Side-chain changes at the interface of a nanobody with an anti-sigma factor antagonist

The starting design was a 123-residue nanobody (VHH) modelled against a largely helical face of an anti-sigma factor antagonist from Lachnospiraceae. All structures and effects on binding were computed, not measured, and reflected how a structure prediction model judged the interface.

Target sequence: MTVEKEQNGDTLIVKICGSVDANTANDLRSELIDEFDDVRLVHFNMKDMDYISSAGLRVILEVYQILEEKEGKLIIENVREEIRDIFELTGFPKYMEFRY

Starting nanobody sequence: QVQLQESGGGLVQAGDSLRLSCAASGRSISSLSAGWFRQAPGKEREFVAASGERTNYADSVKGRFTISRNNAKNTVYLQMNSLKPEDTAVYYCVASLILLPVPTPDPELYLYWGQGTQVTVSS

Predicted complex (target, then binder):
């Protein structure tokens, strides 16, 4: 699993590649948790993400909480068709914006 | 942030009933999934019940335990009937950040955990 980050002003774009599972979710968390001081908008680009486990979903929720507390926004982009049901089953689309 | 405080644990006899309460602060429970896990000595944490858009129960407690809420008091309850020695555990109140369509038995989606309350069921 690899994470590419690009910040432009108050916008952080995070590209996730590979699988986010119990072995890699902490790595994703570590890449993100201290990046939000100047950030109000986060895009997760999941075009190259093959899988996400509940441990990975927990990281997404932690990011959501940080942004909600500062009136920021979280946008999830390009989730592959074969894993979209993971997000639908959690109800995430009621809380964060999804762009396909 | 959400803080959770359990109460109502204690020592009871097999066959007795007990009601656990969980007072939440920081957010309204109407916007969260909330529920209960338990842990017996030497065992892993075990899902008991949770309430989101729907309610989910562990098979071992179905028909005996009932989860409910009082949104005005920001409180979640677990009514435990027909208690067995196997129900002996520390019971933890848990909550998610969001209202789950079907509350999962996976502890990862419950970011908030209380301190726990002991329930002991003697034979």
């Amino acid at each position: 699993m690899t994470v590419e980050k690009e910040q432009n002003g108050d916008t952080l774009i995070v590209k996730i590649c590979g699988s986010v599972d119990a072995n890699t979710a902490n790595d994703l968390r570590s890449e993100l948790i201290d990046e939000f001081d100047d950030v109000r908008l986060v895009h997760f680009n999941m075009k190259d993400m093959d899988y996400i486990s509940s441990a990975g979903l927990r990281v997404i929720l932690e990011v959501y909480q940080i942004l909600e507390e500062k009136e920021g926004k979280l946008i999830i982009e390009n989730v592959r068709e074969e894993i979209r049901d993971i997000f639908e089953l959690t109800g995430f689309p009621k809380y964060m914006e999804f762009r396909y | 942030q959400v803080q959770l405080q359990e109460s109502g644990g204690g020592l009871v006899q097999a066959g007795d009933s007990l009601r656990l309460s969980c007072a939440a602060s920081g957010r309204s429970i109407s916007s969260l999934s909330a529920g209960w896990f338990r842990q017996a000595p030497g065992k892993e944490r075990e899902f008991v019940a949770a309430s989101g858009e729907r309610t989910n129960y562990a098979d071992s407690v179905k028909g005996r335990f009932t989860i409910s809420r009082n949104n005005a008091k920001n409180t979640v309850y677990l009514q435990m009937n027909s208690l067995k020695p196997e129900d002996t555990a520390v019971y933890y109140c848990v909550a998610s950040l969001i209202l789950l369509p079907v509350p999962t038995p996976d502890p990862e989606l419950y970011l908030y955990w209380g301190q726990g309350t002991q329930v002991t069921v003697s034979s």

Residues were numbered sequentially along each chain rather than by an antibody scheme, and those not marked as the target's belonged to the binder. CDR3 supplied most of the interface. Its I98 lay against target L61, F92 and Y95, while L111 rested on target R58 and L61. D106 and E108 sat by target S54, and L97 and Y112 met target Q65. Outside this loop, Q1 hydrogen-bonded to target Q65 and E69, and salt bridges joined R27 to target E68 and E53 to target K94. Each variant was made from, and compared with, the best design so far, termed the template.

(1) L99→G removed the side chain of a CDR3 residue that had a backbone hydrogen bond with target Y95. The result was a large predicted loss, and the variant could not be placed on the target with confidence. Glycine can still form backbone bonds, so added flexibility or lost nonpolar bulk was a likelier cause.

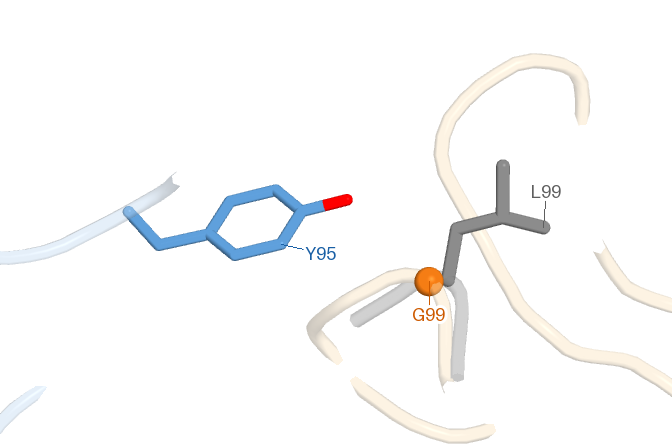
L99→G beside target Y95, with the old side chain in gray, the new residue in orange and the target in blue. Only one of the repeated predictions is pictured each time, with dashes for its possible hydrogen bonds; only those that persist from model to model count as bonds in the text.

(2) L111→Q put a polar amide in place of the CDR3 leucine lying on target R58 and L61. A large loss was predicted. No reliable binding pose emerged, perhaps because glutamine was a poor partner for a leucine and the hydrocarbon stem of an arginine.

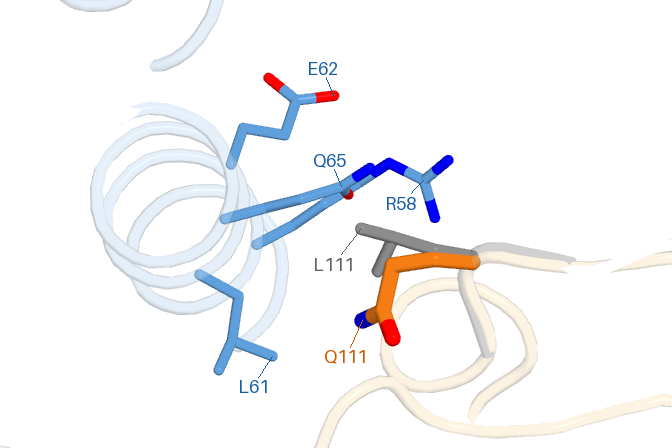
L111→Q overlaid on the template's pose, with target R58, L61, E62 and Q65.

(3) S31→T/E108→N altered a CDR1 serine that grazed target Y95 and a CDR3 glutamate that lay against target S54 and A55, with a backbone hydrogen bond to target R58. The pair gave a predicted gain and became the template. T31 had no persistent contact, whereas N108 kept the backbone bond and both touched and hydrogen-bonded to target S54. The shorter, neutral amide may have suited that hydroxyl, although neither change was tested alone.

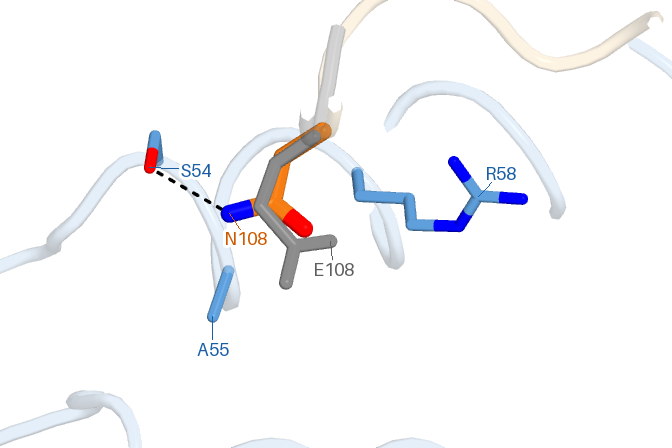
E108→N with target S54, A55 and R58.

(4) L111→K introduced a positive charge where leucine now touched target R58, L61 and E62. This produced a large predicted loss and left the pose uncertain. Any attraction to target E62 was presumably outweighed by the cost of partly burying a charge near target L61 and R58.

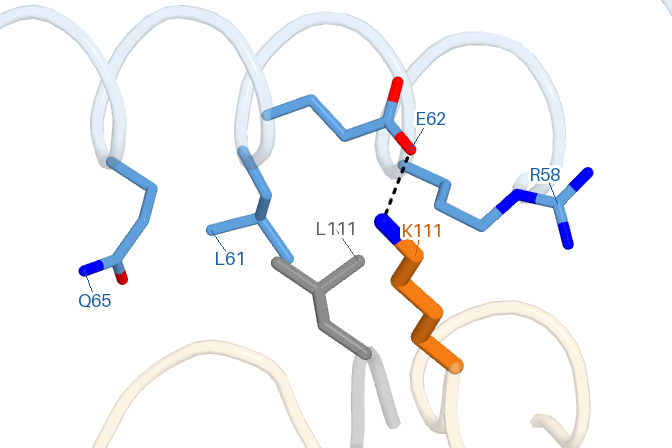
L111→K with target R58, L61, E62 and Q65.

(5) In CDR1, R27→Y replaced the arginine that formed a salt bridge with target E68. The outcome was a predicted loss. Tyrosine found no lasting contact, suggesting that the charge pair had been useful and that an aromatic ring offered no substitute.

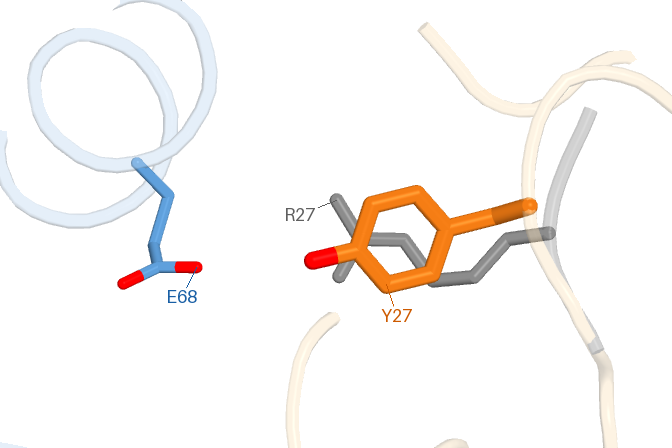
R27→Y with target E68.

(6) L111→W enlarged the nonpolar side chain resting on target R58, L61 and E62. A loss was predicted. Tryptophan reached the same residues, but R27 lost its salt bridge to target E68, L97 left target Y64, and L109 left target L57. The site seemed to tolerate a ring better than a polar group, though the bulk apparently displaced other parts of the binder.

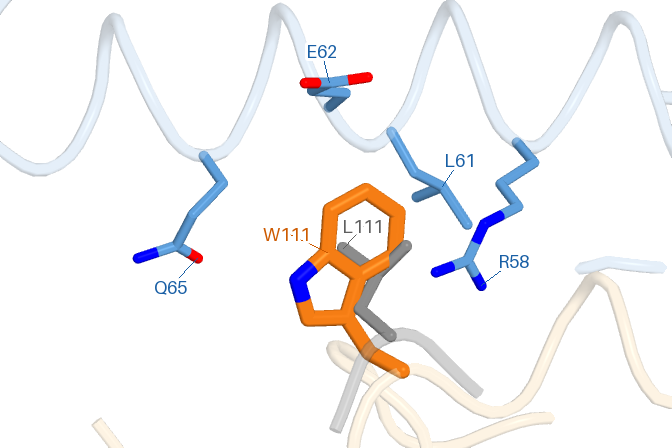
L111→W with target R58, L61, E62 and Q65.

(7) L97→R placed a long, charged side chain where a CDR3 leucine had lain against target Y64 and Q65. The predicted loss was large, with no dependable model of the complex. Despite the nearby acidic target residues E68 and E69, this position probably depended on compact nonpolar packing.

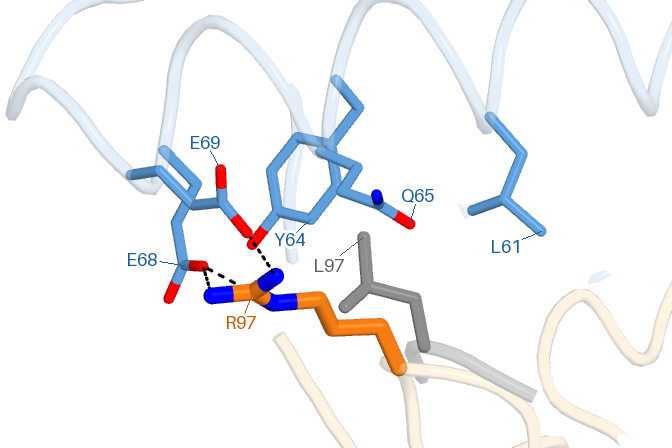
L97→R with target L61, Y64, Q65, E68 and E69.

(8) L99→H/L109→Y exchanged two CDR3 leucines, the first sharing a backbone hydrogen bond with target Y95 and the second touching target L57. Together they brought a large predicted loss. The binder's position was unresolved, and although either more polar ring might have fitted poorly, their effects could not be separated.

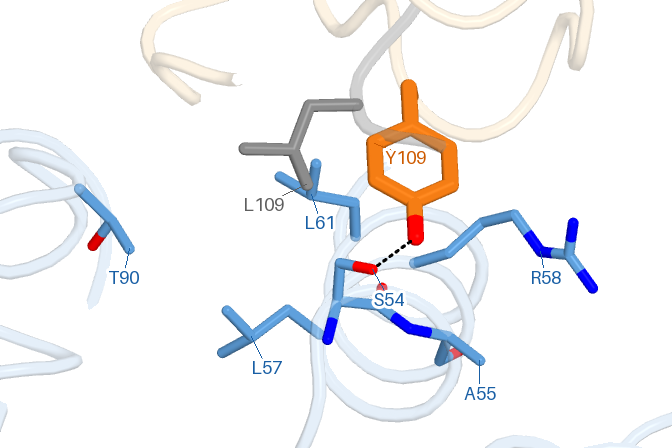
L109→Y with target S54, A55, L57, R58, L61 and T90.

(9) I98→K substituted lysine for the isoleucine on the hydrophobic patch of target L61, F92 and Y95. It yielded a large predicted gain and was carried forward. K98 formed backbone hydrogen bonds with target K94 and Y95, while L99 gave up its own bond to target Y95 and settled against target L61 and F92. L97 also reached target Y95, and P101 withdrew from target T90 and G91. The benefit therefore seemed to come from a rearranged loop, in which leucine took over the patch, rather than from a new charge pair.

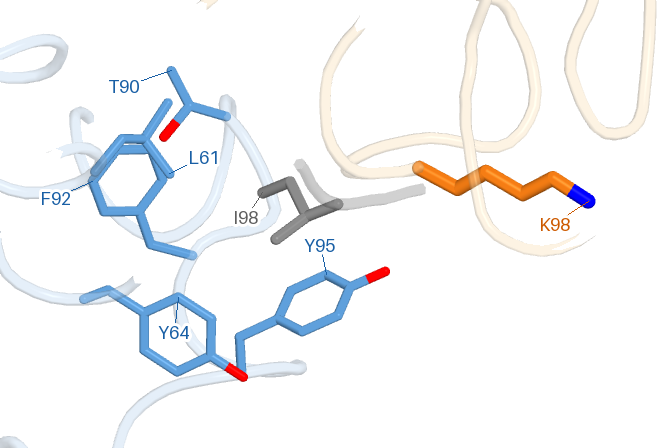
I98→K with target L61, Y64, T90, F92 and Y95.

(10) L99→V shortened the leucine that now covered target L61, F92 and Y95. A large predicted loss followed, and no pose could be trusted. Valine, though nonpolar, branches close to the backbone and probably lacked the reach to fill the patch.

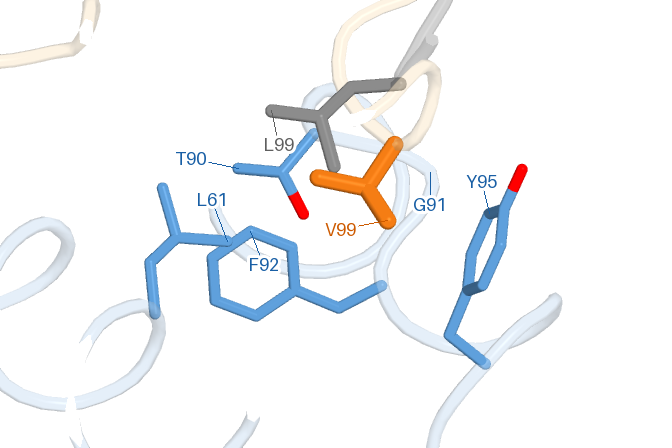
L99→V with target L61, T90, G91, F92 and Y95.

(11) At the end of CDR3, Y112→G removed the tyrosine that hydrogen-bonded to target Q65. The variant showed a large predicted loss and had no well-defined placement. Both the missing bond and a loosening of the loop's base could have contributed.

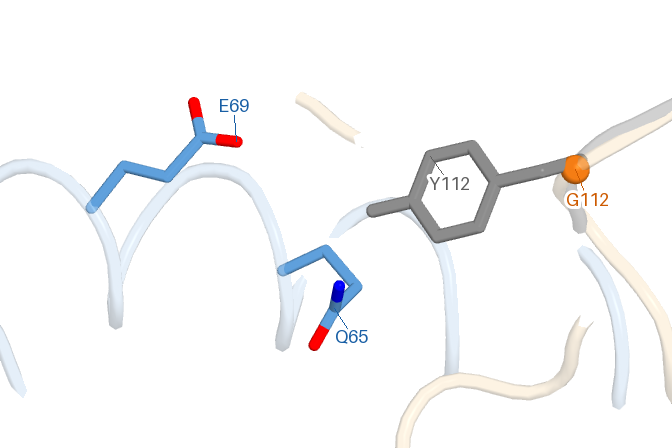
Y112→G overlaid on the template's pose, with target Q65 and E69.

(12) L100→I/L111→K changed one leucine lying on target T90 and G91 and another touching target R58, L61 and Q65. The combination registered a large predicted loss, without a reliable pose. Lysine at 111 had done the same alone and may have sufficed here, so little could be learned about isoleucine at 100.

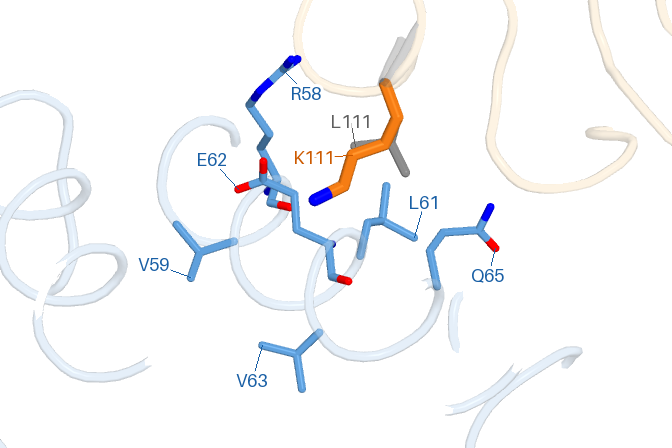
L111→K overlaid on the template's pose, with target R58, V59, L61, E62, V63 and Q65.

(13) L100→M/D106→T replaced the leucine on target T90 and G91 along with the CDR3 aspartate that hydrogen-bonded to target S54. The prediction was a large loss, and the new contacts could not be established. Methionine's flexibility or the removal of a good hydrogen-bond acceptor might have been responsible.

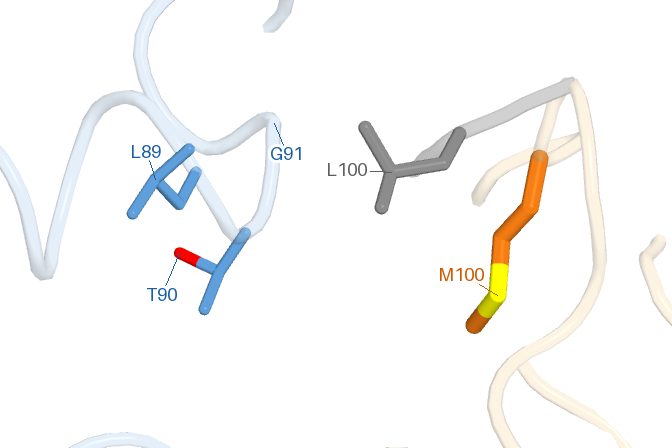
L100→M overlaid on the template's pose, with target L89, T90 and G91.

(14) R27→Y/D106→L put uncharged residues in place of the partners of target E68 and S54, respectively. The predicted loss was large, and the complex had no confident arrangement. R27→Y alone had cost less, which suggested that a leucine unable to bond to the serine hydroxyl added to the loss, although the templates differed.

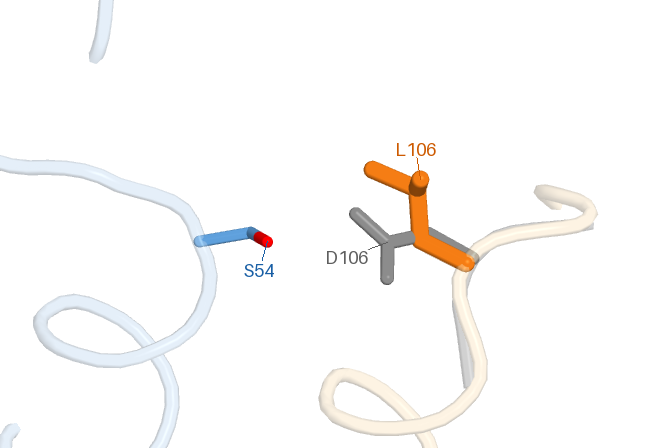
D106→L overlaid on the template's pose, with target S54.

(15) N108→S shortened the asparagine that lay against target S54 and A55, hydrogen-bonded to that serine and had a backbone bond with target R58. This caused a large predicted loss. S108 still touched target S54 but retained none of the other interactions. Polarity alone was apparently insufficient without the amide's reach and geometry.

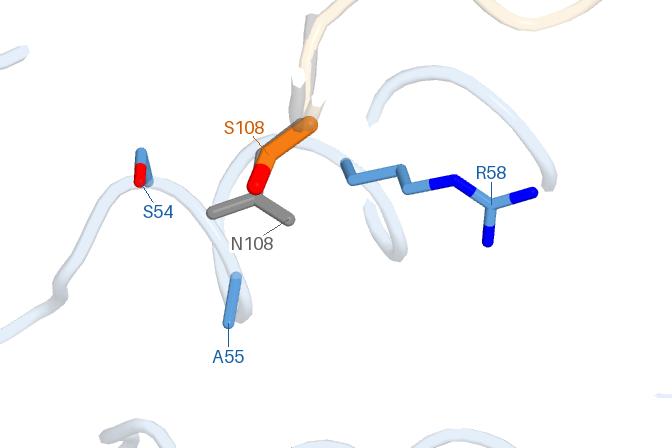
N108→S with target S54, A55 and R58.

(16) L99→F/N108→D enlarged the leucine on target L61, F92 and Y95 and placed a charge at the position contacting target S54, A55 and R58. A large loss was predicted. Both new residues kept those contacts, but L97 parted from target Y95, K98 lost its backbone bond with target K94, and L111 left target Q65. Phenylalanine may have wedged the loop outward, though an effect of the aspartate could not be excluded.

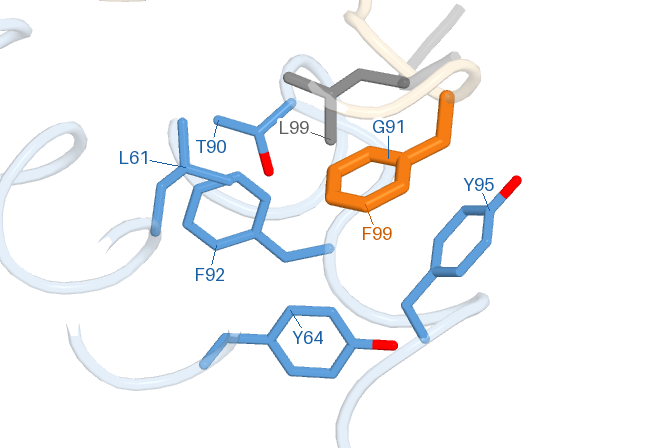
L99→F with target L61, Y64, T90, G91, F92 and Y95.

(17) Near the start of CDR3, S96→G changed a serine with no persistent target contact. It gave a predicted gain, and the variant became the template. Glycine likewise stayed clear of the target, but Y112 now lay against target Q65, while L109 left target L57. These shifts did not clearly explain the gain, which may have arisen from greater backbone freedom.

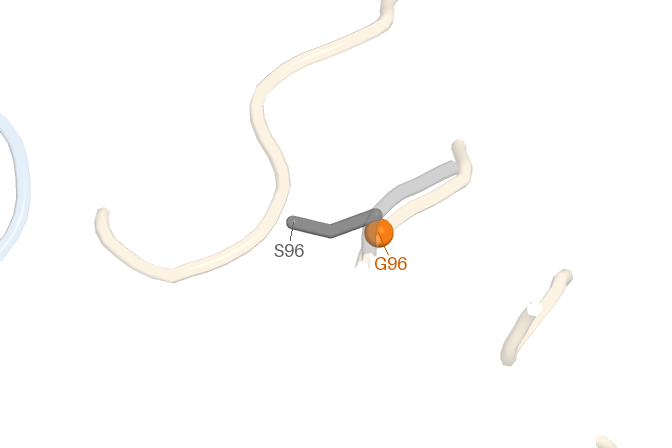
S96→G, with no target residue near enough to be drawn.

(18) L100→G/N108→E removed the side chain on target T90 and G91 and restored glutamate where asparagine had bonded to target S54 and R58. The result was a predicted loss. G100 had no steady contact, and Y112 no longer packed against target Q65. E108 touched target S54 and A55 and kept the backbone bond with target R58, but lacked the hydrogen bond to the serine. Either the lost packing or the lost bond could have accounted for the outcome.

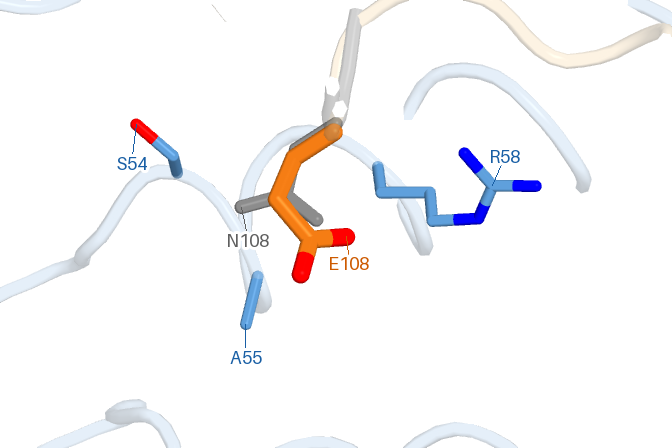
N108→E with target S54, A55 and R58.

The best design overall was variant 17, carrying S31→T/S96→G/I98→K/E108→N. It showed a large predicted gain over the start, and its interface was modelled with confidence.

Final nanobody sequence: QVQLQESGGGLVQAGDSLRLSCAASGRSISTLSAGWFRQAPGKEREFVAASGERTNYADSVKGRFTISRNNAKNTVYLQMNSLKPEDTAVYYCVAGLKLLPVPTPDPNLYLYWGQGTQVTVSS

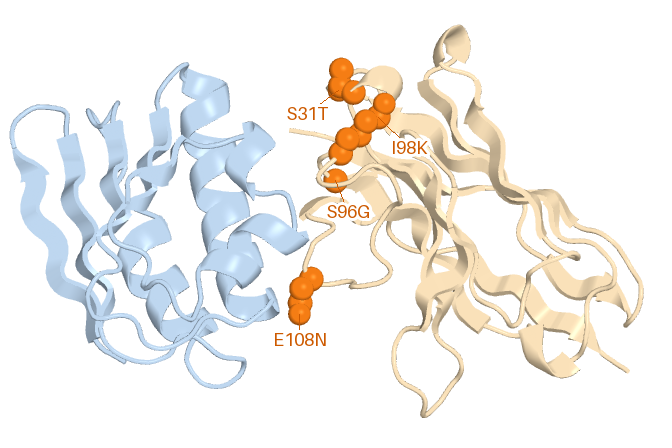
The final complex, with the target in pale blue, the binder in pale orange and the side chains that differ from the start as orange spheres.

Against this target, the predictions favored a CDR3 presenting leucine-sized nonpolar side chains: L97 on target Y64 and Y95, L99 on the patch around target L61, F92 and Y95, and L111 along the target helix from R58 to Q65. L100 on target T90 and G91 and L109 on target L61 extended this surface, though both were changed only in pairs. Loop shape also appeared to matter, with lysine preferred over isoleucine at 98 and glycine over serine at 96.

Around that core, the predictions favored matched polar partners: arginine at 27 for target E68, tyrosine at 112 for target Q65, and asparagine at 108 and, less certainly, aspartate at 106 for target S54. They disfavored arginine at 97, polar, charged or oversized residues at 111, loss of the positive charge at 27, and shorter side chains at 99, 108 or 112. Rings at 99 also accompanied predicted losses, but only alongside other changes.